# Shaping a minibinder against a YbaY family lipoprotein

The starting design was a 94-residue minibinder with four helices. Its target was a YbaY family lipoprotein, and at the outset the binder had no reliably defined position on it. Every structure and binding effect described here is a computational prediction, not a measurement.

Target sequence: MTGTVAYRERIALDPAAEVVVQLLDVSRMDAPSTVLAEQRFKADGRQPPFAYELKADAARIDPRMRYAVSARISRGEQLLFINDTQYSVLTQGNGTSANLVLVRVTQSPR

Starting binder: GNFSKKEIKRIEKAAEIVLKDFMKFKDENGVKPRDGFYVLLHRVERAAEKMGLSEDDVVKAMLETIIELLKKKESSFYKELRKHAEKWVEKYDQ

Modelled complex:
């Protein structure tokens, strides 16, 4: 499971900013999603798009279930970017790759 | 801001739609309440831009409507989401 994480803003990240990418089982609407795989890495002077690879055991993938990739970028406790749409993968006619475009989030009133 | 009765109804309806769409997103994506609030706020801001009114005042009014709607929700996620929205509105008034 591979792809990229990017955003449209022309903003360089603090090198210590952290990118977190997760493969989720999103089948149950009334329960928390289950994390099947995760990659965490620091921006470390890189610019978007950030490549990622999620390694999940194919035997754990049930073709009847729904899976999605999510991502966020944070600096310390401050959330900077997050996906605001679902990126479906693996089942239900979806592929094994997702290129996420995140939205910038605001922490306080303007 | 001061809004006319017609404008208030437009704002309230937009807030209801935004919250409904956000609840679907939350069910499909498993976000935590703090991160979820920032997604909700982004969606509120996009809707407010389209209304042709004072954007910042519309955002506040939409969040106030959402806060009232969330008072009827008993889940811990929506109680926490409401707290984040209330904190934002309090800061706006300062």
């Amino acid at each position: 499971m591979t792809g990229t994480v990017a955003y449209r803003e022309r903003i360089a990240l603090d090198p210590a900013a952290e990118v977190v990418v997760q493969l989720l089982d999103v089948s149950r609407m009334d329960a928390p999603s289950t994390v099947l795989a995760e990659q965490r890495f620091k921006a470390d002077g890189r610019q978007p798009p950030f490549a990622y690879e999620l390694k999940a055991d194919a035997a754990r993938i049930d073709p009847r279930m729904r899976y999605a990739v999510s991502a966020r970028i944070s600096r310390g406790e401050q959330l900077l970017f997050i996906n605001d749409t679902q990126y479906s993968v693996l089942t239900q006619g979806n592929g094994t790759s997702a290129n996420l475009v995140l939205v910038r989030v605001t922490q306080s009133p303007r | 801001g001061n809004f006319s009765k017609k404008e208030i109804k437009r704002i309230e309806k937009a807030a209801e739609i935004v919250l409904k769409d956000f609840m679907k997103f939350k069910d499909e994506n498993g976000v935590k309440p703090r991160d979820g609030f920032y997604v909700l706020l982004h969606r509120v801001e996009r809707a407010a831009e389209k209304m042709g009114l004072s954007e910042d005042d519309v955002v506040k009014a939409m969040l106030e409507t959402i806060i009232e709607l969330l008072k009827k929700k008993e889940s811990s996620f929506y109680k926490e989401l409401r707290k984040h929205a209330e904190k934002w509105v309090e800061k706006y008034d300062q």

Each candidate was built on the best design so far, called the parent sequence, and compared with it. All replacements were in the binder.

## Tyr38Gln/Arg43Ile

The first candidate exchanged an aromatic ring for an amide and a positive charge for a branched hydrocarbon, both in helix 2. Neither original residue had assignable contacts. Per the model, the pair probably impaired recognition of the target, and it was dropped. The binder's placement remained uncertain, so contacts could not explain the decline.

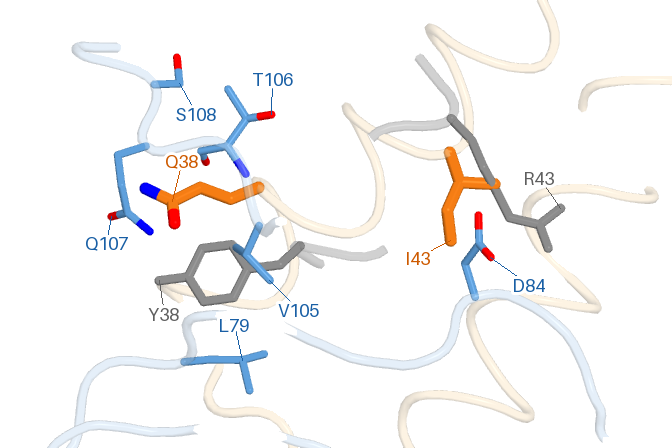
Tyr38Gln/Arg43Ile, with old side chains in gray, new ones in orange, and target residues including Leu79, Asp84 and Val105 in blue. In every panel, a dashed line is a polar contact in that particular model; the discussion ignores those that don't recur across predictions.

## Glu28Leu

Glu28 in helix 1, also without a defined partner, became a hydrophobic leucine. Expected binding was on par with that of the parent sequence, which was retained. There was still no dependable arrangement of the two proteins to interpret.

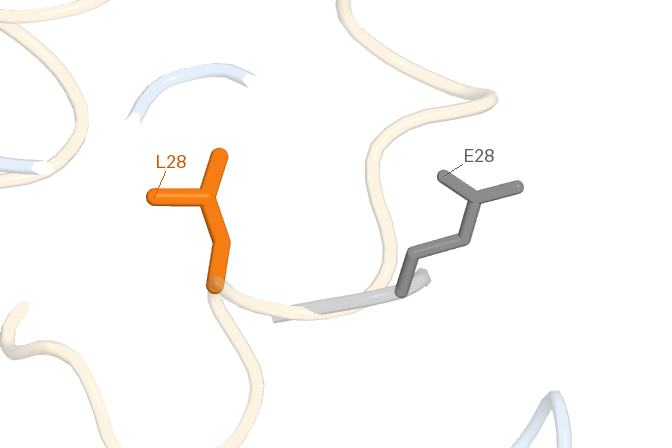
Glu28Leu, with the old binder laid onto the new pose and no target residue near enough to draw.

## His42Tyr

His42 in helix 2, whose contacts were likewise unresolved, was replaced by tyrosine. Carrying His42Tyr, the design was predicted to be a stronger binder than the parent sequence, and it became the new parent.

The binder now took up a defined position, with Tyr42 resting against the target's Asp84 and Val103. Tyrosine offers a broad ring with a polar tip, which plausibly suited a patch made of a hydrophobic strand residue and an acidic loop residue.

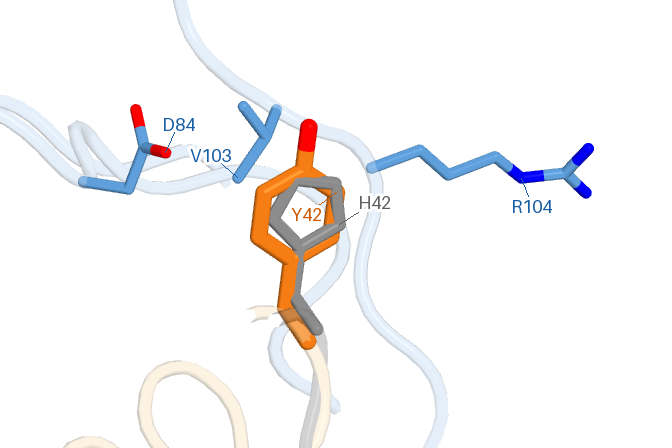
His42Tyr with the target's Asp84, Val103 and Arg104.

## Phe77Lys/Asp93Asn

Phe77 and Asp93 lay in helix 4, and neither touched the target consistently. Replacing them added a positive charge and removed a negative one. Per the model, this probably enhanced recognition, and both replacements were carried forward.

The new residues made no lasting contact either, but the binder shifted. Its Phe25 met the target's Gln86, and its Trp88 settled against the target's Thr106 and Gln107. Binder Glu28 left Gln86, while binder Asp27 moved away from the target's Met29 and the similarly charged Asp30. The benefit therefore seemed indirect and could not be assigned to either replacement alone.

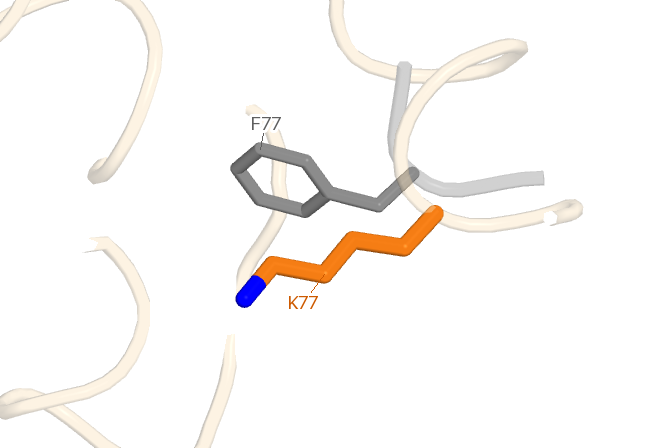
Phe77Lys, with no target residue close enough to show.

## Lys91Glu

Lys91 in helix 4 lay against the target's Pro109, and glutamate reversed its charge. For this variant, binding was expected to be weaker than the parent sequence's, so lysine stayed.

Glu91 still reached Pro109. Elsewhere, binder Trp88 gave up the target's Thr106 and Gln107 to binder Tyr38, and Phe25 separated from the target's Gln86. The charge reversal may have disturbed how helix 4 sat along the target's C-terminal loop.

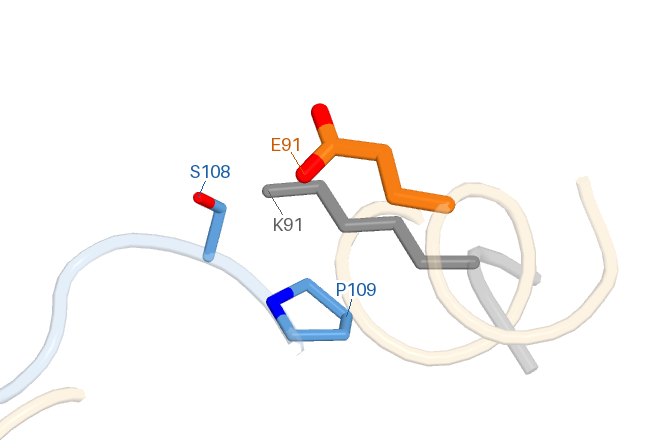
Lys91Glu beside the target's Ser108 and Pro109.

## Glu45Lys

Glu45 in helix 2, which formed a hydrogen bond with the target's Thr106, became lysine. With this replacement, the design was predicted to be a far weaker binder than the parent sequence and was set aside.

Lys45 only grazed the target's Thr106 and Ser108. Among other rearrangements, binder Trp88 again lost Thr106 and Gln107. A carboxylate can accept a hydrogen bond, whereas lysine's ammonium group can only donate, which may have made it a poorer partner for this loop.

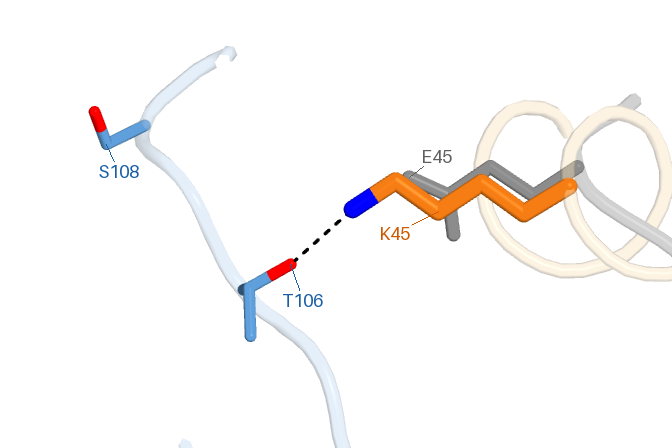
Glu45Lys with the target's Thr106 and Ser108.

## Asn29Ser

Asn29 in helix 1 had no persistent contact with the target and was shortened to serine. Per the model, Asn29Ser probably enhanced recognition greatly, and it joined the parent sequence.

The binder shifted, and Ser29 formed a backbone hydrogen bond with the target's Gln86. Binder Asp27 returned to the target's Met29, while Phe25 and Tyr42 released the target's Gln86 and Asp84, respectively. Because the new bond involved the backbone, serine may have helped mainly by being small enough to let the main chain approach.

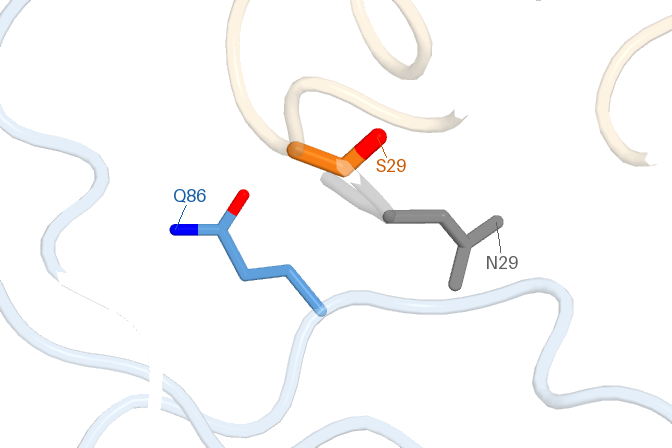
Asn29Ser and the target's Gln86, with the old binder laid onto the new pose.

## Lys91Glu in the Ser29 background

In the updated parent sequence, Lys91 still rested on the target's Pro109, and it was again changed to glutamate. Expected binding was much weaker than the parent's, and the candidate was discarded.

As before, the Pro109 contact survived while binder Trp88 lost the target's Thr106 and Gln107. The repetition suggested that a replacement could keep its own contact and still unsettle a neighbor's.

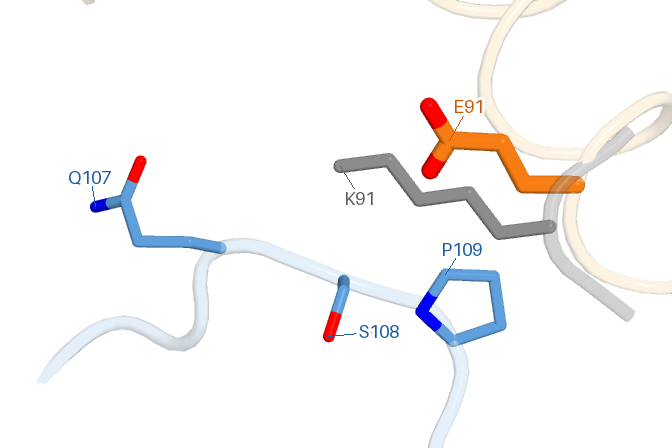
Lys91Glu with the target's Gln107, Ser108 and Pro109.

## Glu45Lys in the Ser29 background

Glu45, still hydrogen-bonded to the target's Thr106, was again changed to lysine. The resulting design was modelled as a weaker binder than the parent sequence, and glutamate was kept.

Lys45 made only glancing contact with Thr106. Binder Tyr38 took over the target's Thr106 and Gln107 from Trp88, and binder Tyr92 gained a backbone hydrogen bond to the target's Arg110. These gains apparently did not repay the losses.

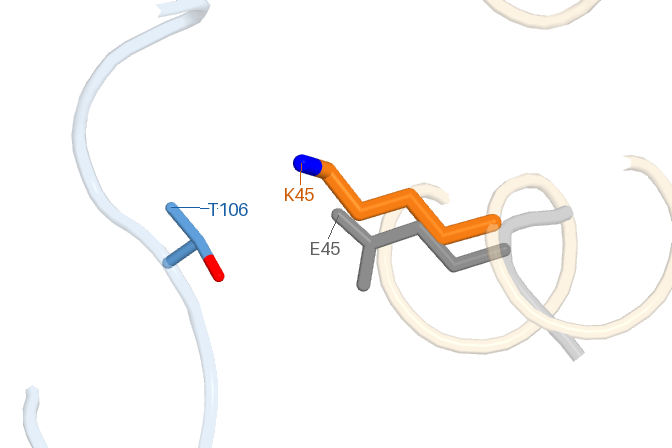
Glu45Lys next to the target's Thr106.

## Glu28Lys/Arg34Lys

Glu28 lightly touched the target's Val26, Met29 and Gln86, while Arg34 in helix 2 hydrogen-bonded to the backbone of the target's Glu77. Both became lysine. Per the model, recognition was probably severely impaired, and the parent sequence stood.

Lys28 remained at the margin, and Lys34 merely brushed Glu77. Lysine preserves arginine's charge but lacks its reach and its flat array of hydrogen-bond donors. The lost bond was a plausible cause, although the pairing left each replacement's share unknown.

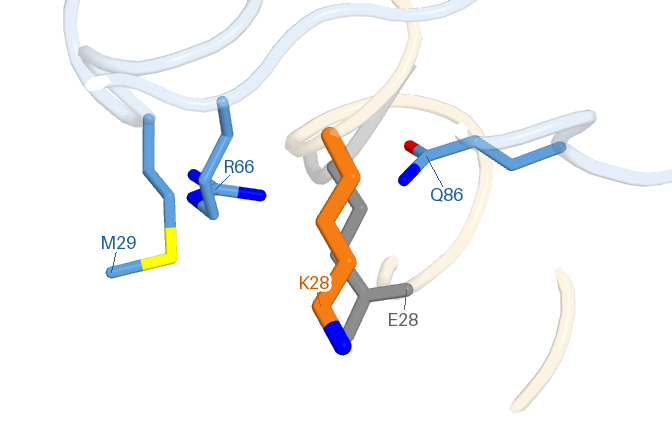
Glu28Lys with the target's Met29, Arg66 and Gln86.

## Asp27Met/Glu45Ala

Asp27 in helix 1 lay against the target's Met29, and Glu45 bonded to its Thr106. Both acids were replaced with nonpolar residues. Binding was expected to be far weaker than the parent sequence's, and neither replacement was kept.

The binder could no longer be placed reliably. Alanine's side chain cannot form a hydrogen bond, which offered one explanation, but the methionine might also have contributed.

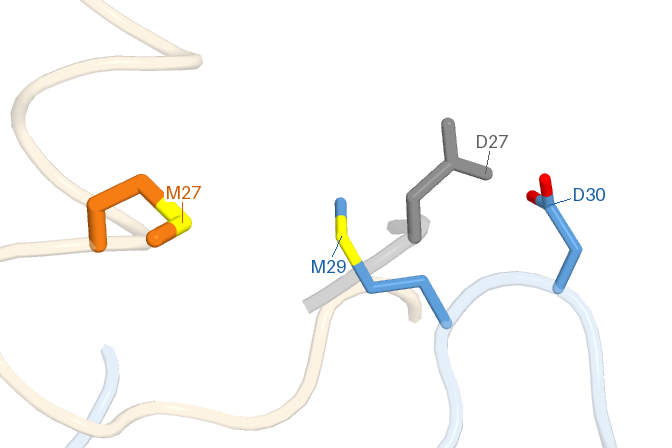
Asp27Met near the target's Met29 and Asp30, with the variant laid onto the earlier design's pose.

## Glu28Lys/Glu45Lys

This candidate reversed the charges of Glu28, at the edge of the interface, and Glu45, the partner of the target's Thr106. Carrying both lysines, it was predicted to be a much weaker binder than the parent sequence and was dropped.

Here Lys45 did hydrogen-bond to Thr106, and Lys28 made a backbone hydrogen bond with the target's Gln86. However, binder Trp88 lost the target's Thr106, Gln107 and Ser108. A bond to Thr106 thus seemed insufficient by itself, and the charges or the seating of Trp88 probably mattered too.

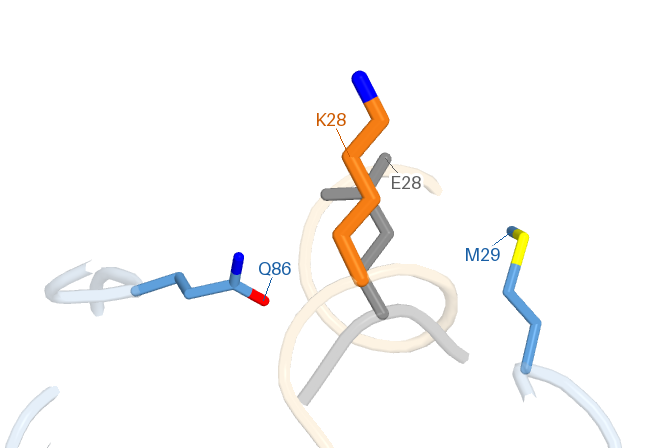
Glu28Lys beside the target's Met29 and Gln86.

## Val31Met

Val31, in the loop between helices 1 and 2, just reached the target's Ile82 and was lengthened to methionine. Per the model, this probably impaired recognition substantially, so valine remained.

Met31 made fuller contact with Ile82, but binder Val39 lost its own contact there, and Trp88 left the target's Thr106 and Gln107. The longer side chain may have crowded a hydrophobic site that helix 2 already occupied.

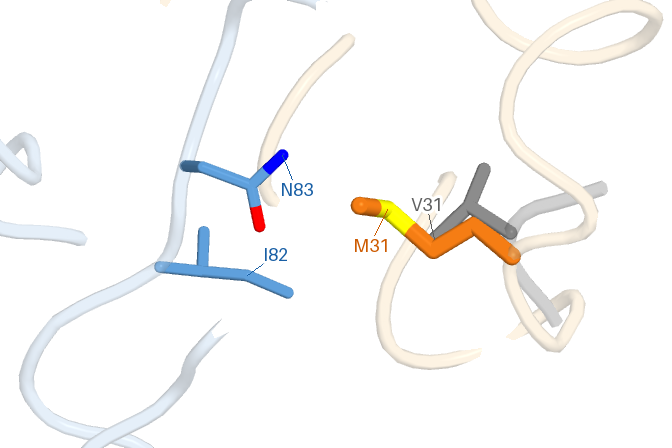
Val31Met with the target's Ile82 and Asn83.

## Ile67Val

Ile67 in helix 3 had no regular partner on the target and was trimmed to valine. Predicted binding was about level with that of the parent sequence, which stayed unchanged. Val67 also remained out of the interface, consistent with a conservative replacement having little effect there.

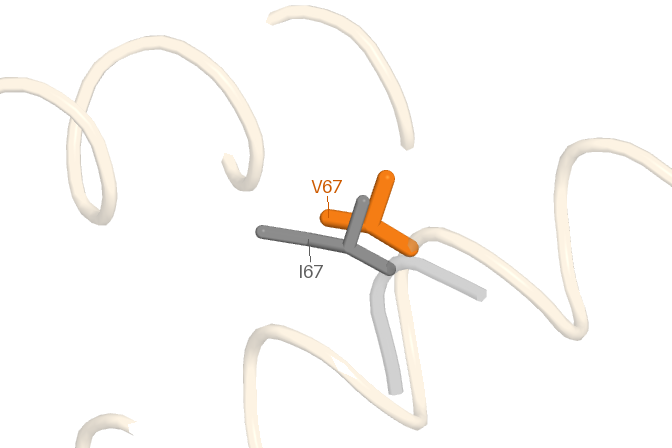
Ile67Val, with no target residue within drawing range.

## Arg34Ile

Arg34, hydrogen-bonded to the backbone of the target's Glu77, was replaced by isoleucine. With Arg34Ile, the design was computed to be a far weaker binder than the parent sequence and was not retained.

Ile34 made no sustained contact, and binder Asp27 slipped off the target's Met29. Isoleucine is shorter and has no side-chain donor. This single replacement strengthened the inference that arginine's bond helped anchor the binder.

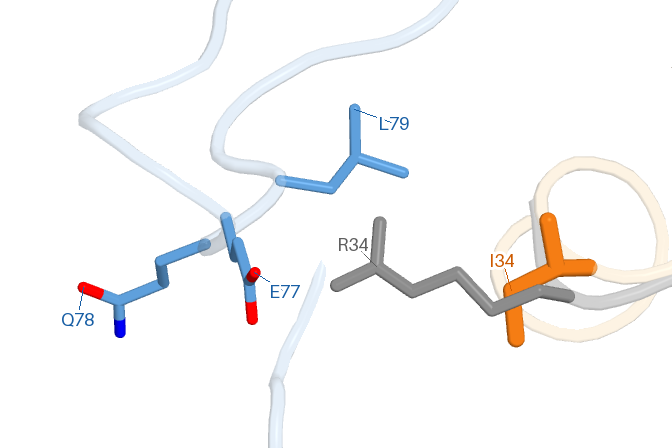
Arg34Ile with the target's Glu77, Gln78 and Leu79.

## Glu28Lys/Lys91Glu

Glu28, skimming the target's Val26, Met29 and Gln86, traded charges with Lys91, which rested on its Pro109. Per the model, the exchange probably caused a large loss of recognition, and it was discarded.

Lys28 touched the target only lightly, and Glu91 stayed on Pro109, but binder Trp88 again left the target's Thr106 and Gln107. Net charge was unchanged, suggesting that the location of the charges mattered. Lys91Glu alone had behaved similarly and could have accounted for the result.

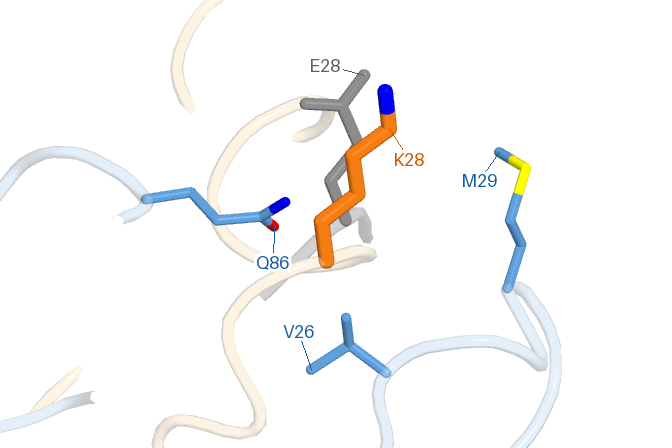
Glu28Lys with the target's Val26, Met29 and Gln86.

## Phe25Asn/Tyr38Trp

Phe25 in helix 1 covered the target's Asp84 and Thr85, and Tyr38 lay against its Leu79 and Val105. One ring became a small amide and the other a larger indole. Expected binding fell far below the parent sequence's, and both original residues stayed.

No trustworthy placement emerged. Lost packing at position 25, crowding at position 38, or both could have been responsible.

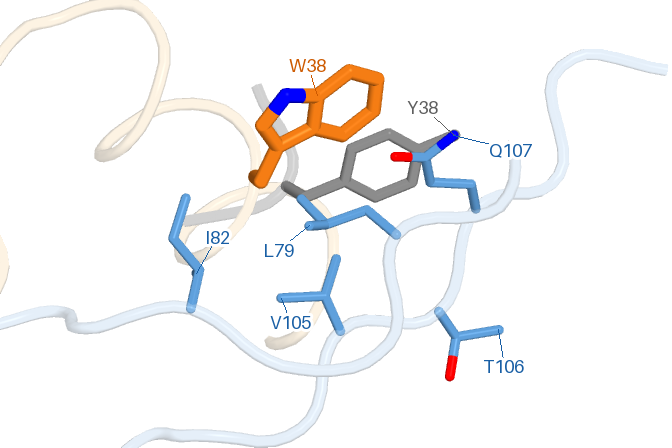
Tyr38Trp among target residues including Leu79, Ile82 and Val105.

## Phe25Lys/Asp35Val

Phe25, on the target's Asp84 and Thr85, became lysine, while Asp35 in helix 2, against the target's Ile82, became valine. This candidate was predicted to be a much weaker binder than the parent sequence and was set aside.

Its position on the target was again uncertain. Valine might seem a natural partner for isoleucine, but any benefit was hidden or absent. Removal of the Phe25 ring, shared with the previous candidate, was a possible cause that no variant isolated.

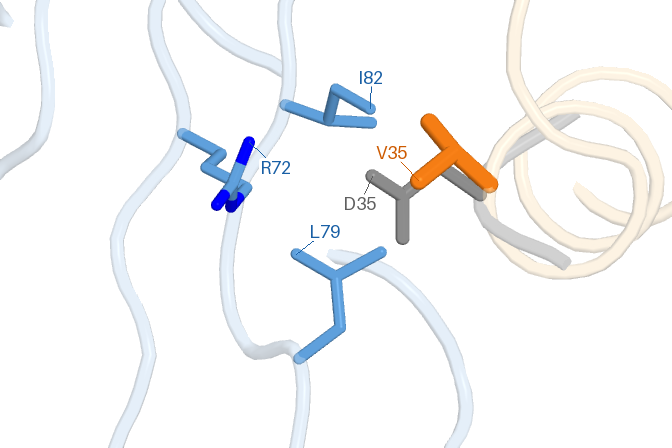
Asp35Val near the target's Arg72, Leu79 and Ile82, with the variant laid onto the earlier design's pose.

## The final design: Asn29Ser/His42Tyr/Phe77Lys/Asp93Asn

The best design overall was the parent sequence established by Asn29Ser. It had a well-defined modelled interface and was predicted to bind far better than the starting design.

Final binder: GNFSKKEIKRIEKAAEIVLKDFMKFKDESGVKPRDGFYVLLYRVERAAEKMGLSEDDVVKAMLETIIELLKKKESSKYKELRKHAEKWVEKYNQ

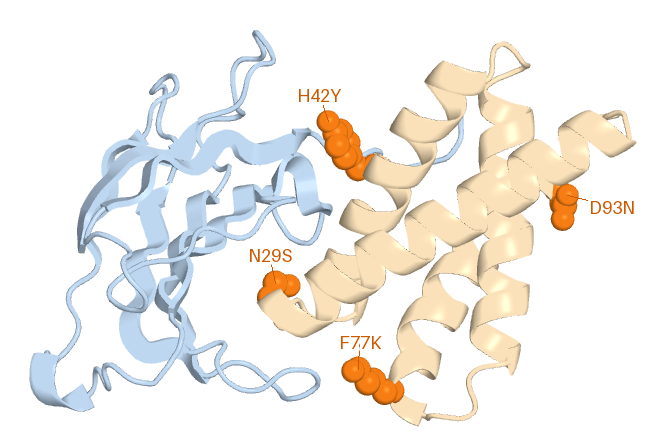
The whole final complex, with the target in pale blue, the binder in pale orange, and side chains that differ from the start as orange spheres.

## What the target wanted from a binder

The predictions favored an interface centered on binder helix 2. Aromatic residues covered hydrophobic target side chains, with Tyr38 on Leu79 and Val105 and Tyr42 on Val103, while binder Asp35 and Val39 met the target's Ile82. Long polar side chains supplied hydrogen bonds: Arg34 and Arg43 to the target's backbone at Glu77 and Asp84, respectively, and Glu45 to its Thr106. Single replacements supported tyrosine at position 42, arginine at 34 and glutamate at 45 most directly.

In helix 1, the favored design placed Phe25 on the target's Asp84 and Thr85, Asp27 on its Met29, and a small serine at position 29 beside its Gln86. In helix 4, the broad ring of Trp88 lay along the target's Thr106 to Pro109, with Lys91 and Tyr92 also on that proline. Lys77 and Asn93 were favored as a pair, apparently acting indirectly.

The predictions argued against reversing the charge at binder position 45 or 91, removing the arginine at 34, lengthening Val31 to methionine, and the paired replacements that removed Phe25 or Tyr38. Many disfavored candidates pulled Trp88 away from the target's Thr106 and Gln107, and the contacts they gained elsewhere did not restore predicted binding.